The target is a DUF1330 domain-containing protein from Bacteroidota.

Target sequence: MATVVTRHKVGDAKAWIAGHQDRLDLFAPAITSYKAFQDMDDPNSVVLVIEVTDLELLGSIINDPKNQGIKDKHTVLEPITMSMEIIY

Starting nanobody, numbered sequentially along the chain: QVQLQESGGGLVQPGGSLRLSCAASGFTFSSYFMRWYRQAPGEEREFVAFISWSGRYTNYADSVKGRFTISRDNGKNTLYLQMNSLKPEDTAVYFCVALTFSRGESWGQGTQVTVSS

Structure prediction before any mutation:
């Protein structure tokens, strides 16, 4: 119901990009879809634009220490920032 | 400023129970995810429990699942950990931790729990 944007650095952009299906599977309970973007100047700076059905669940998935293994596999680096869509 | 103060620790026999509290101030408590961590002497800090900002989502380390319950009272700005069926291996300093997406982790001072056989 809401659009949110996440930003973070990665250690290996290829590994992160290859993790697309794992990311969809992990987020599925909280989202309908996402689009991924790579910074035009820094290939290790990535963005997701996420269509969210349950923001608290998405935040819980992202911040649950039990999911650190998948973040490590995909070389996710902290901090992970999240921005809400501004609705006029 | 995020301020966190744990309390409720102490000495308890195996099989006993304790309830830890974490009083929060200096921030909007209901906007923060909260965690409990613990650290035994000579060990790294170990995740114990996680709770989302409304309390709707929780998760636990496998070693405490079924014995420990995390909860929060957003009206009192307080996080809780109910610890039941305590074992000697639960002996540690317990920390509450507050986090949001944008501010990193903020840690309390810790409270000692000792389970003596």

All the structures and binding effects described here come from computational prediction, not from measurement.

Is binding predicted to be lost with F to H at position 33 and F to Y at position 101 of the nanobody?

Result: Yes, it declines sharply. In the starting design, F33 in CDR1 lies against the target's G59, S60 and N63, while F101 in CDR3 covers target G59 and M82. Glycine has no side chain, so it leaves room for a flat ring to settle on a helix. Both replacements are more polar, which may suit this surface poorly, but the mutant has no reliable pose to inspect.

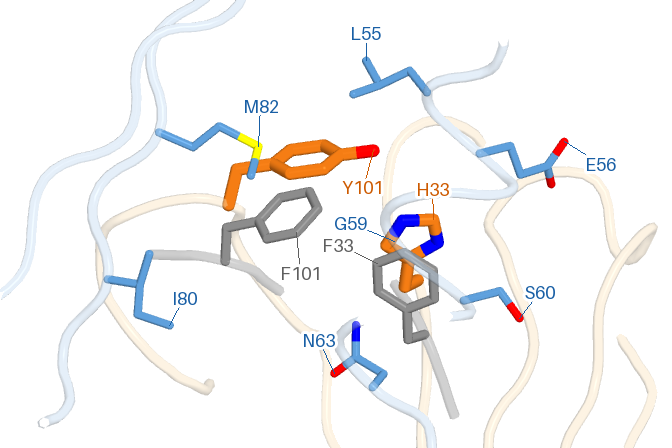
F to H at 33 and F to Y at 101 near target G59, S60, N63 and M82, with old side chains gray, new ones orange and target residues blue. Here and below, any dashes link polar atoms that lie close in one sampled model; only those that persist from model to model count as bonds in the text.

Is predicted binding enhanced by Y to S at position 57?

Result: No, it is greatly diminished. This CDR2 tyrosine hydrogen bonds to the target's D54 and rests against target D54, E56 and L57. Serine keeps a hydroxyl but has neither the ring nor the reach, which probably explains why no convincing complex emerges.

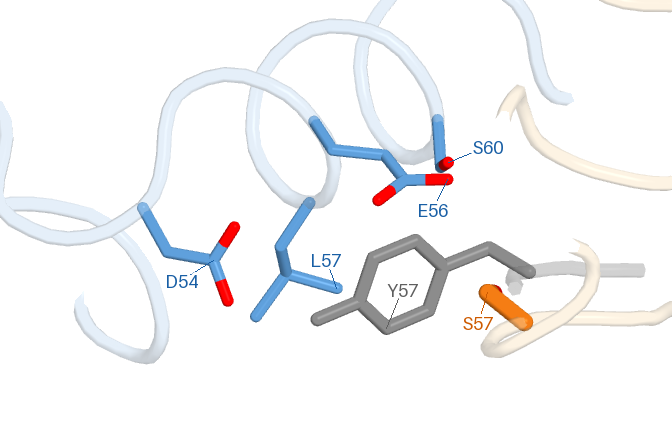
Y to S at 57, with target D54, E56 and L57.

With R to P at position 56 and F to Y at position 101, is the nanobody expected to bind more or less avidly?

Result: Far less avidly. R56 in CDR2 forms salt bridges with the target's acidic D54 and E56. Proline removes that charge and constrains the backbone, while tyrosine again adds a hydroxyl to the ring beside target M82. The placement is uncertain, and either substitution could be responsible.

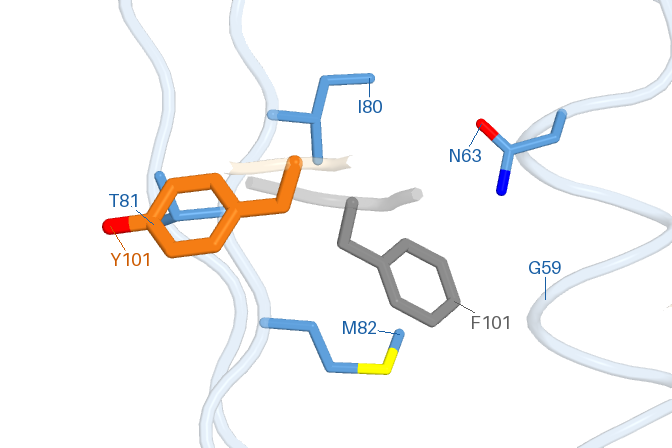
F to Y at 101, overlaid on the earlier pose, near target G59, I80 and M82.

Does modelled binding suffer with F to S at position 33 and R to V at position 56?

Result: Yes, severely. Serine gives up the ring that lies on the target helix, and valine cannot pair with the target's D54 and E56. Both losses look costly, although without a dependable pose neither can be singled out.

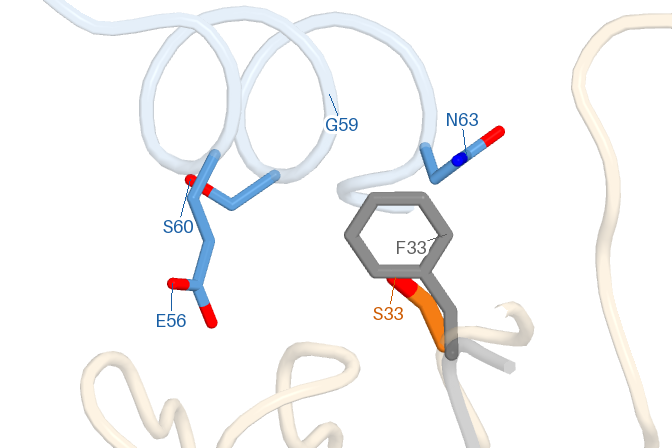
F to S at 33, with target G59, S60 and N63.

Do G to Y at position 55 and N to W at position 59 enhance predicted binding?

Result: No, they reduce it greatly. Both sit in CDR2, where G55 just grazes the target's E56 and N59 hydrogen bonds to target D64. Large aromatics may crowd these sites or distort the loop, and the mutant finds no clear way to dock. The working design is still the starting sequence.

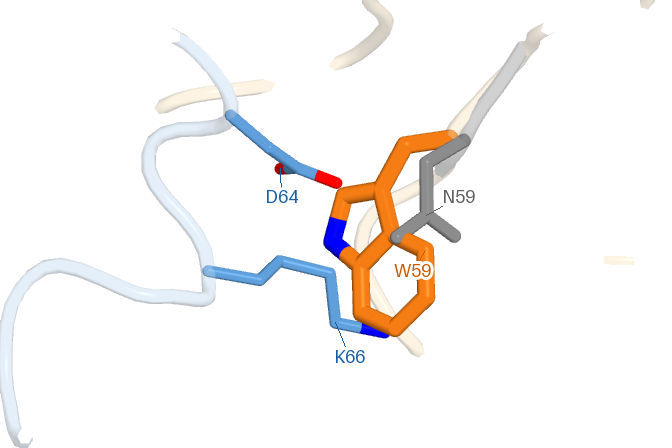
N to W at 59, overlaid on the earlier pose, near target D64 and K66.

Is binding expected to be stronger or weaker with R to Y at position 35 and L to H at position 99?

Result: Stronger. Y35 in CDR1 does what arginine did, hydrogen bonding to the backbone of target N63 and leaning on target P65, but with a neutral, more rigid side chain. In CDR3, L99 only pressed against target N63, whereas histidine also hydrogen bonds to it. The nanobody's F101 gains contact with target I62 as well. A polar partner for an asparagine is a plausible benefit, though the substitutions share the credit. Both enter the working design.

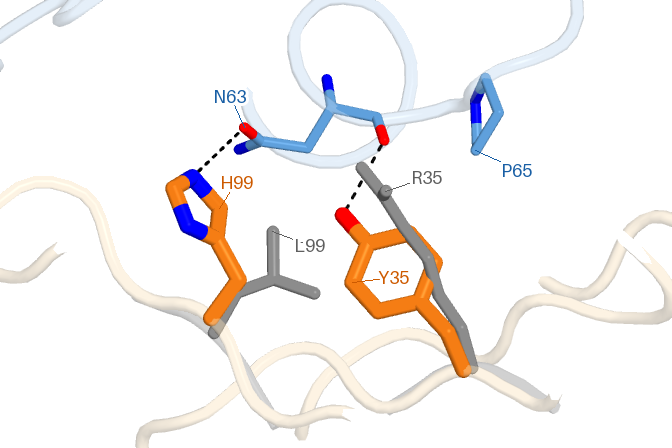
R to Y at 35 and L to H at 99, with target N63 and P65.

Is predicted binding lost with R to T at position 56 and F to I at position 101?

Result: Yes, it falls steeply. Threonine cannot replace arginine's salt bridges to target D54 and E56. Isoleucine is hydrophobic, but its branched shape may fit poorly where F101 spreads across target G59, I62, N63, I80 and M82. These remain guesses, as the mutant's position is unresolved.

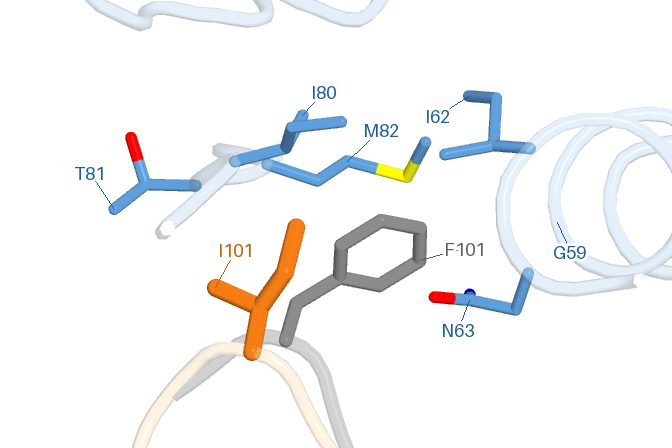
F to I at 101, overlaid on the earlier pose, near target G59, I62, I80 and M82.

Is modelled binding improved by F to Y at position 33 and F to L at position 101?

Result: No, it is much diminished. Y33 keeps the old ring's contacts and adds a hydrogen bond to the backbone of target E56. L101 makes a backbone hydrogen bond with target I80 but lets go of target G59 and M82. Elsewhere, the nanobody's F50 loses its packing on target D64 and P65, and H99 its packing on target N63. The new hydrogen bonds apparently cannot make up for the looser fit.

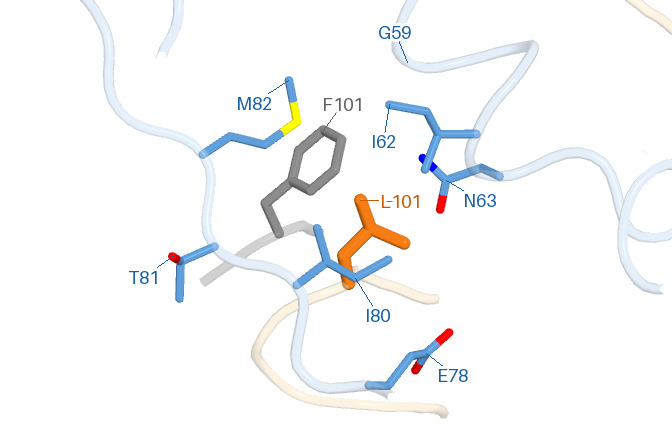
F to L at 101, with target G59, I62, I80 and M82.

With only F to A at position 33, is the nanobody predicted to bind more or less avidly than the working design?

Result: Much less avidly. A methyl group is unlikely to cover target G59, S60 and N63 as the ring does, and no well-defined complex forms. Because this substitution stands alone, it shows that the prediction depends heavily on F33.

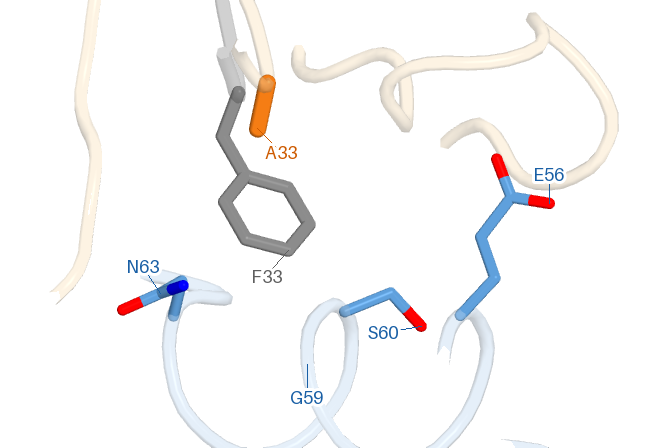
F to A at 33, with target G59, S60 and N63.

Does computed binding decline with F to Y at position 50?

Result: Yes, by a wide margin. F50 in CDR2 nestles against target S60, N63, D64 and P65. Tyrosine hydrogen bonds to the backbone of target S60 but stops packing against N63 and P65. The nanobody's H99 also loses its hold on target N63, and N59 its packing on target D64, although Y57 gains packing on target D54. Making room for one hydroxyl seems to upset a close-fitting neighborhood.

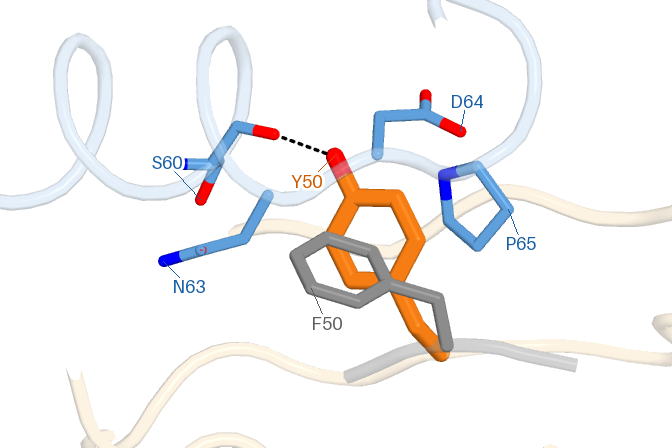
F to Y at 50, with target S60, N63, D64 and P65.

Is predicted binding enhanced by F to M at position 33 and S to N at position 54?

Result: No, it drops a long way. Methionine offers the target helix a flexible chain in place of a flat ring. In CDR2, S54 hydrogen bonds to target E56 through both backbone and side chain, an arrangement the longer asparagine may not match. There is no trustworthy pose to tell which matters more.

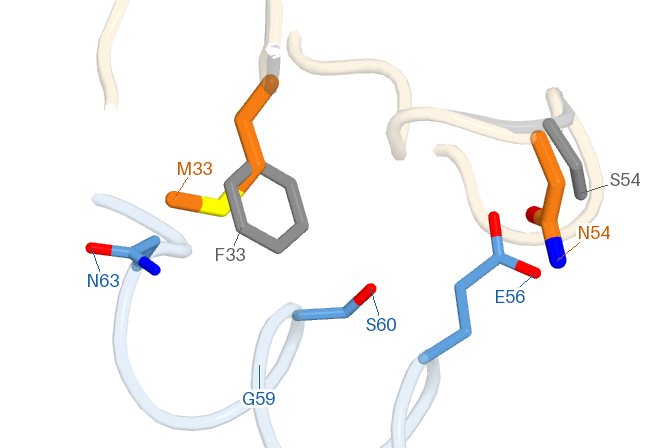
F to M at 33 and S to N at 54, overlaid on the earlier pose, with target E56, G59, S60 and N63.

Should we expect tighter or looser binding with S to K at position 31 and G to P at position 104?

Result: Tighter. Neither position, in CDR1 and CDR3 respectively, touches the target consistently before or after. The nanobody's Y57 gains packing on target D54, while F101 loses it on target N63. Proline might stiffen CDR3, and lysine might complement the target's acidic surface from a distance, but the contacts do not explain the gain. The working design takes on both substitutions.

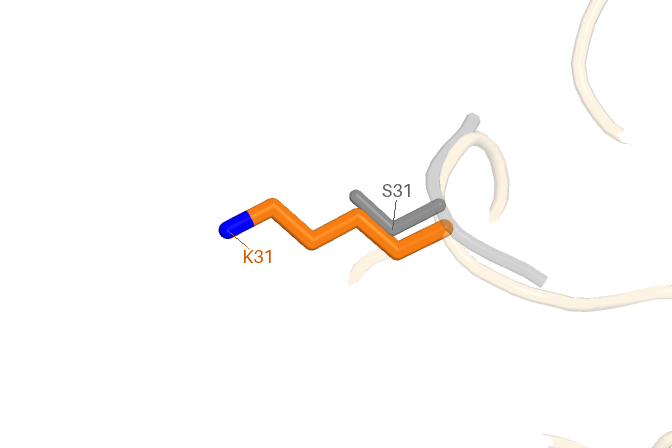
S to K at 31, with no target residue near enough to draw.

Is binding predicted to be lost with G to Y at position 55 and H to Q at position 99?

Result: Yes, it weakens greatly. Y55 only brushes target E56, as glycine did, so its bulk adds little. Q99 hardly reaches target N63, giving up histidine's hydrogen bond and packing. The nanobody's Y57 shifts from packing on target D54 to S60, while F50 slips off target P65 and F101 off target I62. Being polar may not be enough at position 99, though Y55 could also be the cause.

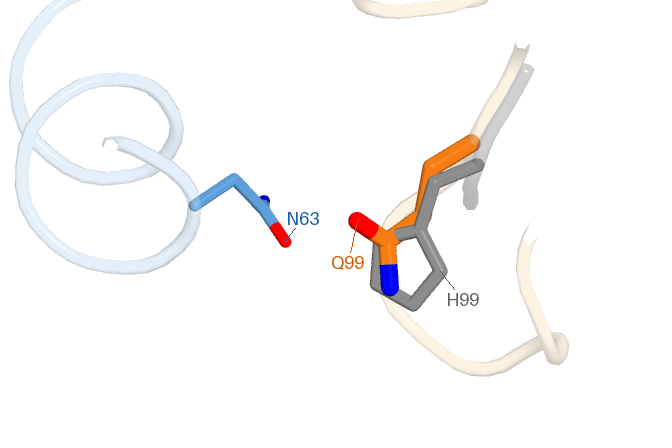
H to Q at 99, with target N63.

Do F to L at position 33 and S to Q at position 54 strengthen modelled binding?

Result: No, it is far weaker. L33 keeps target N63 but uncovers G59 and S60. Q54 retains the backbone hydrogen bond to target E56, but its side chain now merely rests against the glutamate. The nanobody's F50 also loses target P65. New contacts from W53, G55 and F101, to target G59, E56 and N63 respectively, do not appear to compensate.

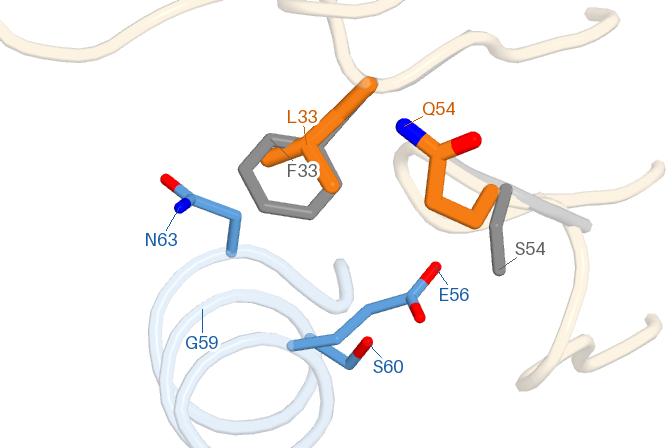
F to L at 33 and S to Q at 54, with target E56, G59, S60 and N63.

Is the mutant with F to S at position 101 expected to bind more or less avidly?

Result: Less avidly. Phenylalanine covers target G59, I62 and M82, whereas serine just skims target I80 and M82. The nanobody's F50 and Y57 pick up packing on target N63 and S60 respectively, but leaving the hydrophobic patch bare probably costs more.

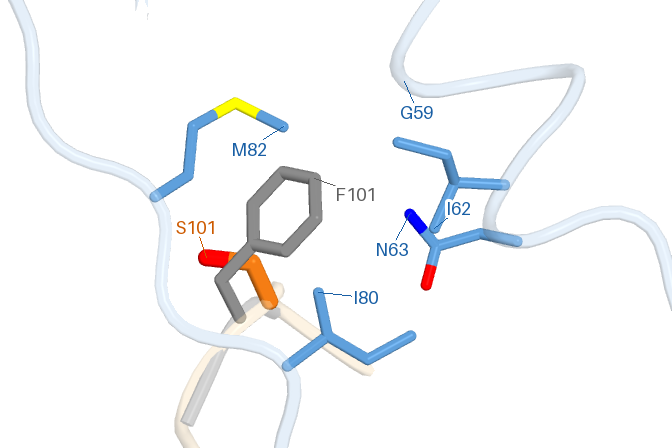
F to S at 101, with target G59, I62, I80 and M82.

Does predicted binding fall with S to A at position 54 and G to L at position 55?

Result: Yes, heavily. Both new residues hydrogen bond to target E56 through their backbones, but alanine lacks the hydroxyl that serine offered it. The nanobody's F50 loses target P65, and F101 loses target I62. The missing hydroxyl, or the loss of glycine's flexibility in this turn, could account for the drop.

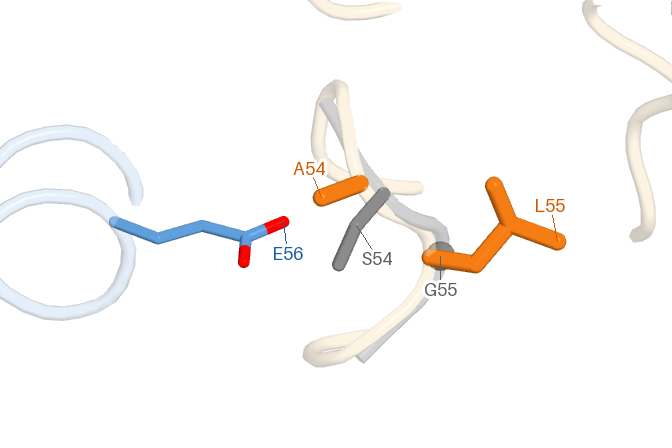
S to A at 54 and G to L at 55, with target E56.

Is computed binding enhanced by W to F at position 53 and F to L at position 101?

Result: No, it is greatly reduced. In CDR2, the smaller F53 keeps tryptophan's packing and backbone hydrogen bond with target E56 but no longer reaches target L55. L101 holds target G59 and M82 but not I62. The nanobody's F50 loses packing on target D64 and P65, and Y57 on target D54. Together, the smaller side chains seem to loosen the whole interface.

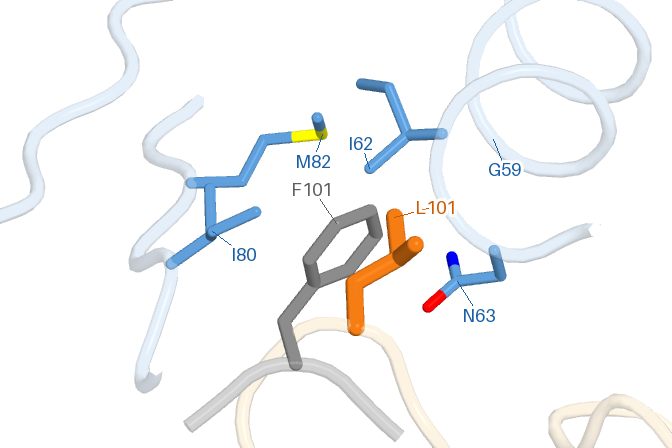
F to L at 101, with target G59, I62 and M82.

With N to S at position 59, is the nanobody predicted to bind more or less avidly than the working design?

Result: More avidly. Serine keeps asparagine's hydrogen bond to target D64 without pressing against it. The nanobody's F50 gains packing on target N63, while F33 loses it on target S60. A compact donor may let the nearby rings settle better, and the earlier failure of the mutant carrying tryptophan here fits that idea. S59 joins the working design.

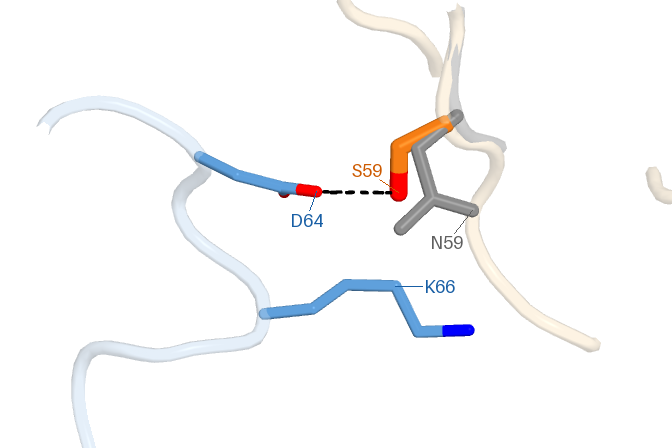
N to S at 59, with target D64 and K66.

That mutant is the best design overall, and is predicted to bind far better than the start, with a confidently modelled interface. It carries S to K at position 31, R to Y at 35, N to S at 59, L to H at 99 and G to P at 104.

Final sequence: QVQLQESGGGLVQPGGSLRLSCAASGFTFSKYFMYWYRQAPGEEREFVAFISWSGRYTSYADSVKGRFTISRDNGKNTLYLQMNSLKPEDTAVYFCVAHTFSRPESWGQGTQVTVSS

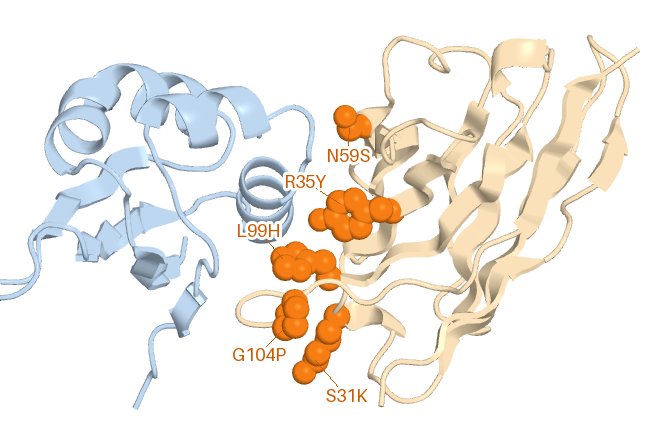
The final complex, with the target pale blue, the nanobody pale orange and the side chains that differ from the start as orange spheres.

The predictions favor a binder that lays aromatic rings along the target's helix from L55 to N63 and places polar partners at either end. Phenylalanine suits nanobody positions 33 and 50, on the helix and the loop after it, and position 101, over target I62 and M82. At the acidic end, Y57 meets target D54 with both ring and hydroxyl. Single substitutions support each of these four choices. The predictions also favor keeping W53 against target L55, the small S54 bonded to target E56, glycine at 55, and the positive R56 paired with target D54 and E56, although these were only changed in pairs.

At the other end, target N63 takes hydrogen bonds from Y35 and H99, and target D64 from a small donor such as S59. The untested framework residues F47, Y60 and D62 meet target K66 through packing, a backbone hydrogen bond and a salt bridge, respectively. K31 and P104 are favored as a pair despite making no steady contact.

The predictions argue against shrinking the interface rings, adding hydroxyls to the phenylalanines, removing the charge at 56, or putting bulk at 55 or 59. On this target, a new hydrogen bond looks worthwhile only when the surrounding packing survives.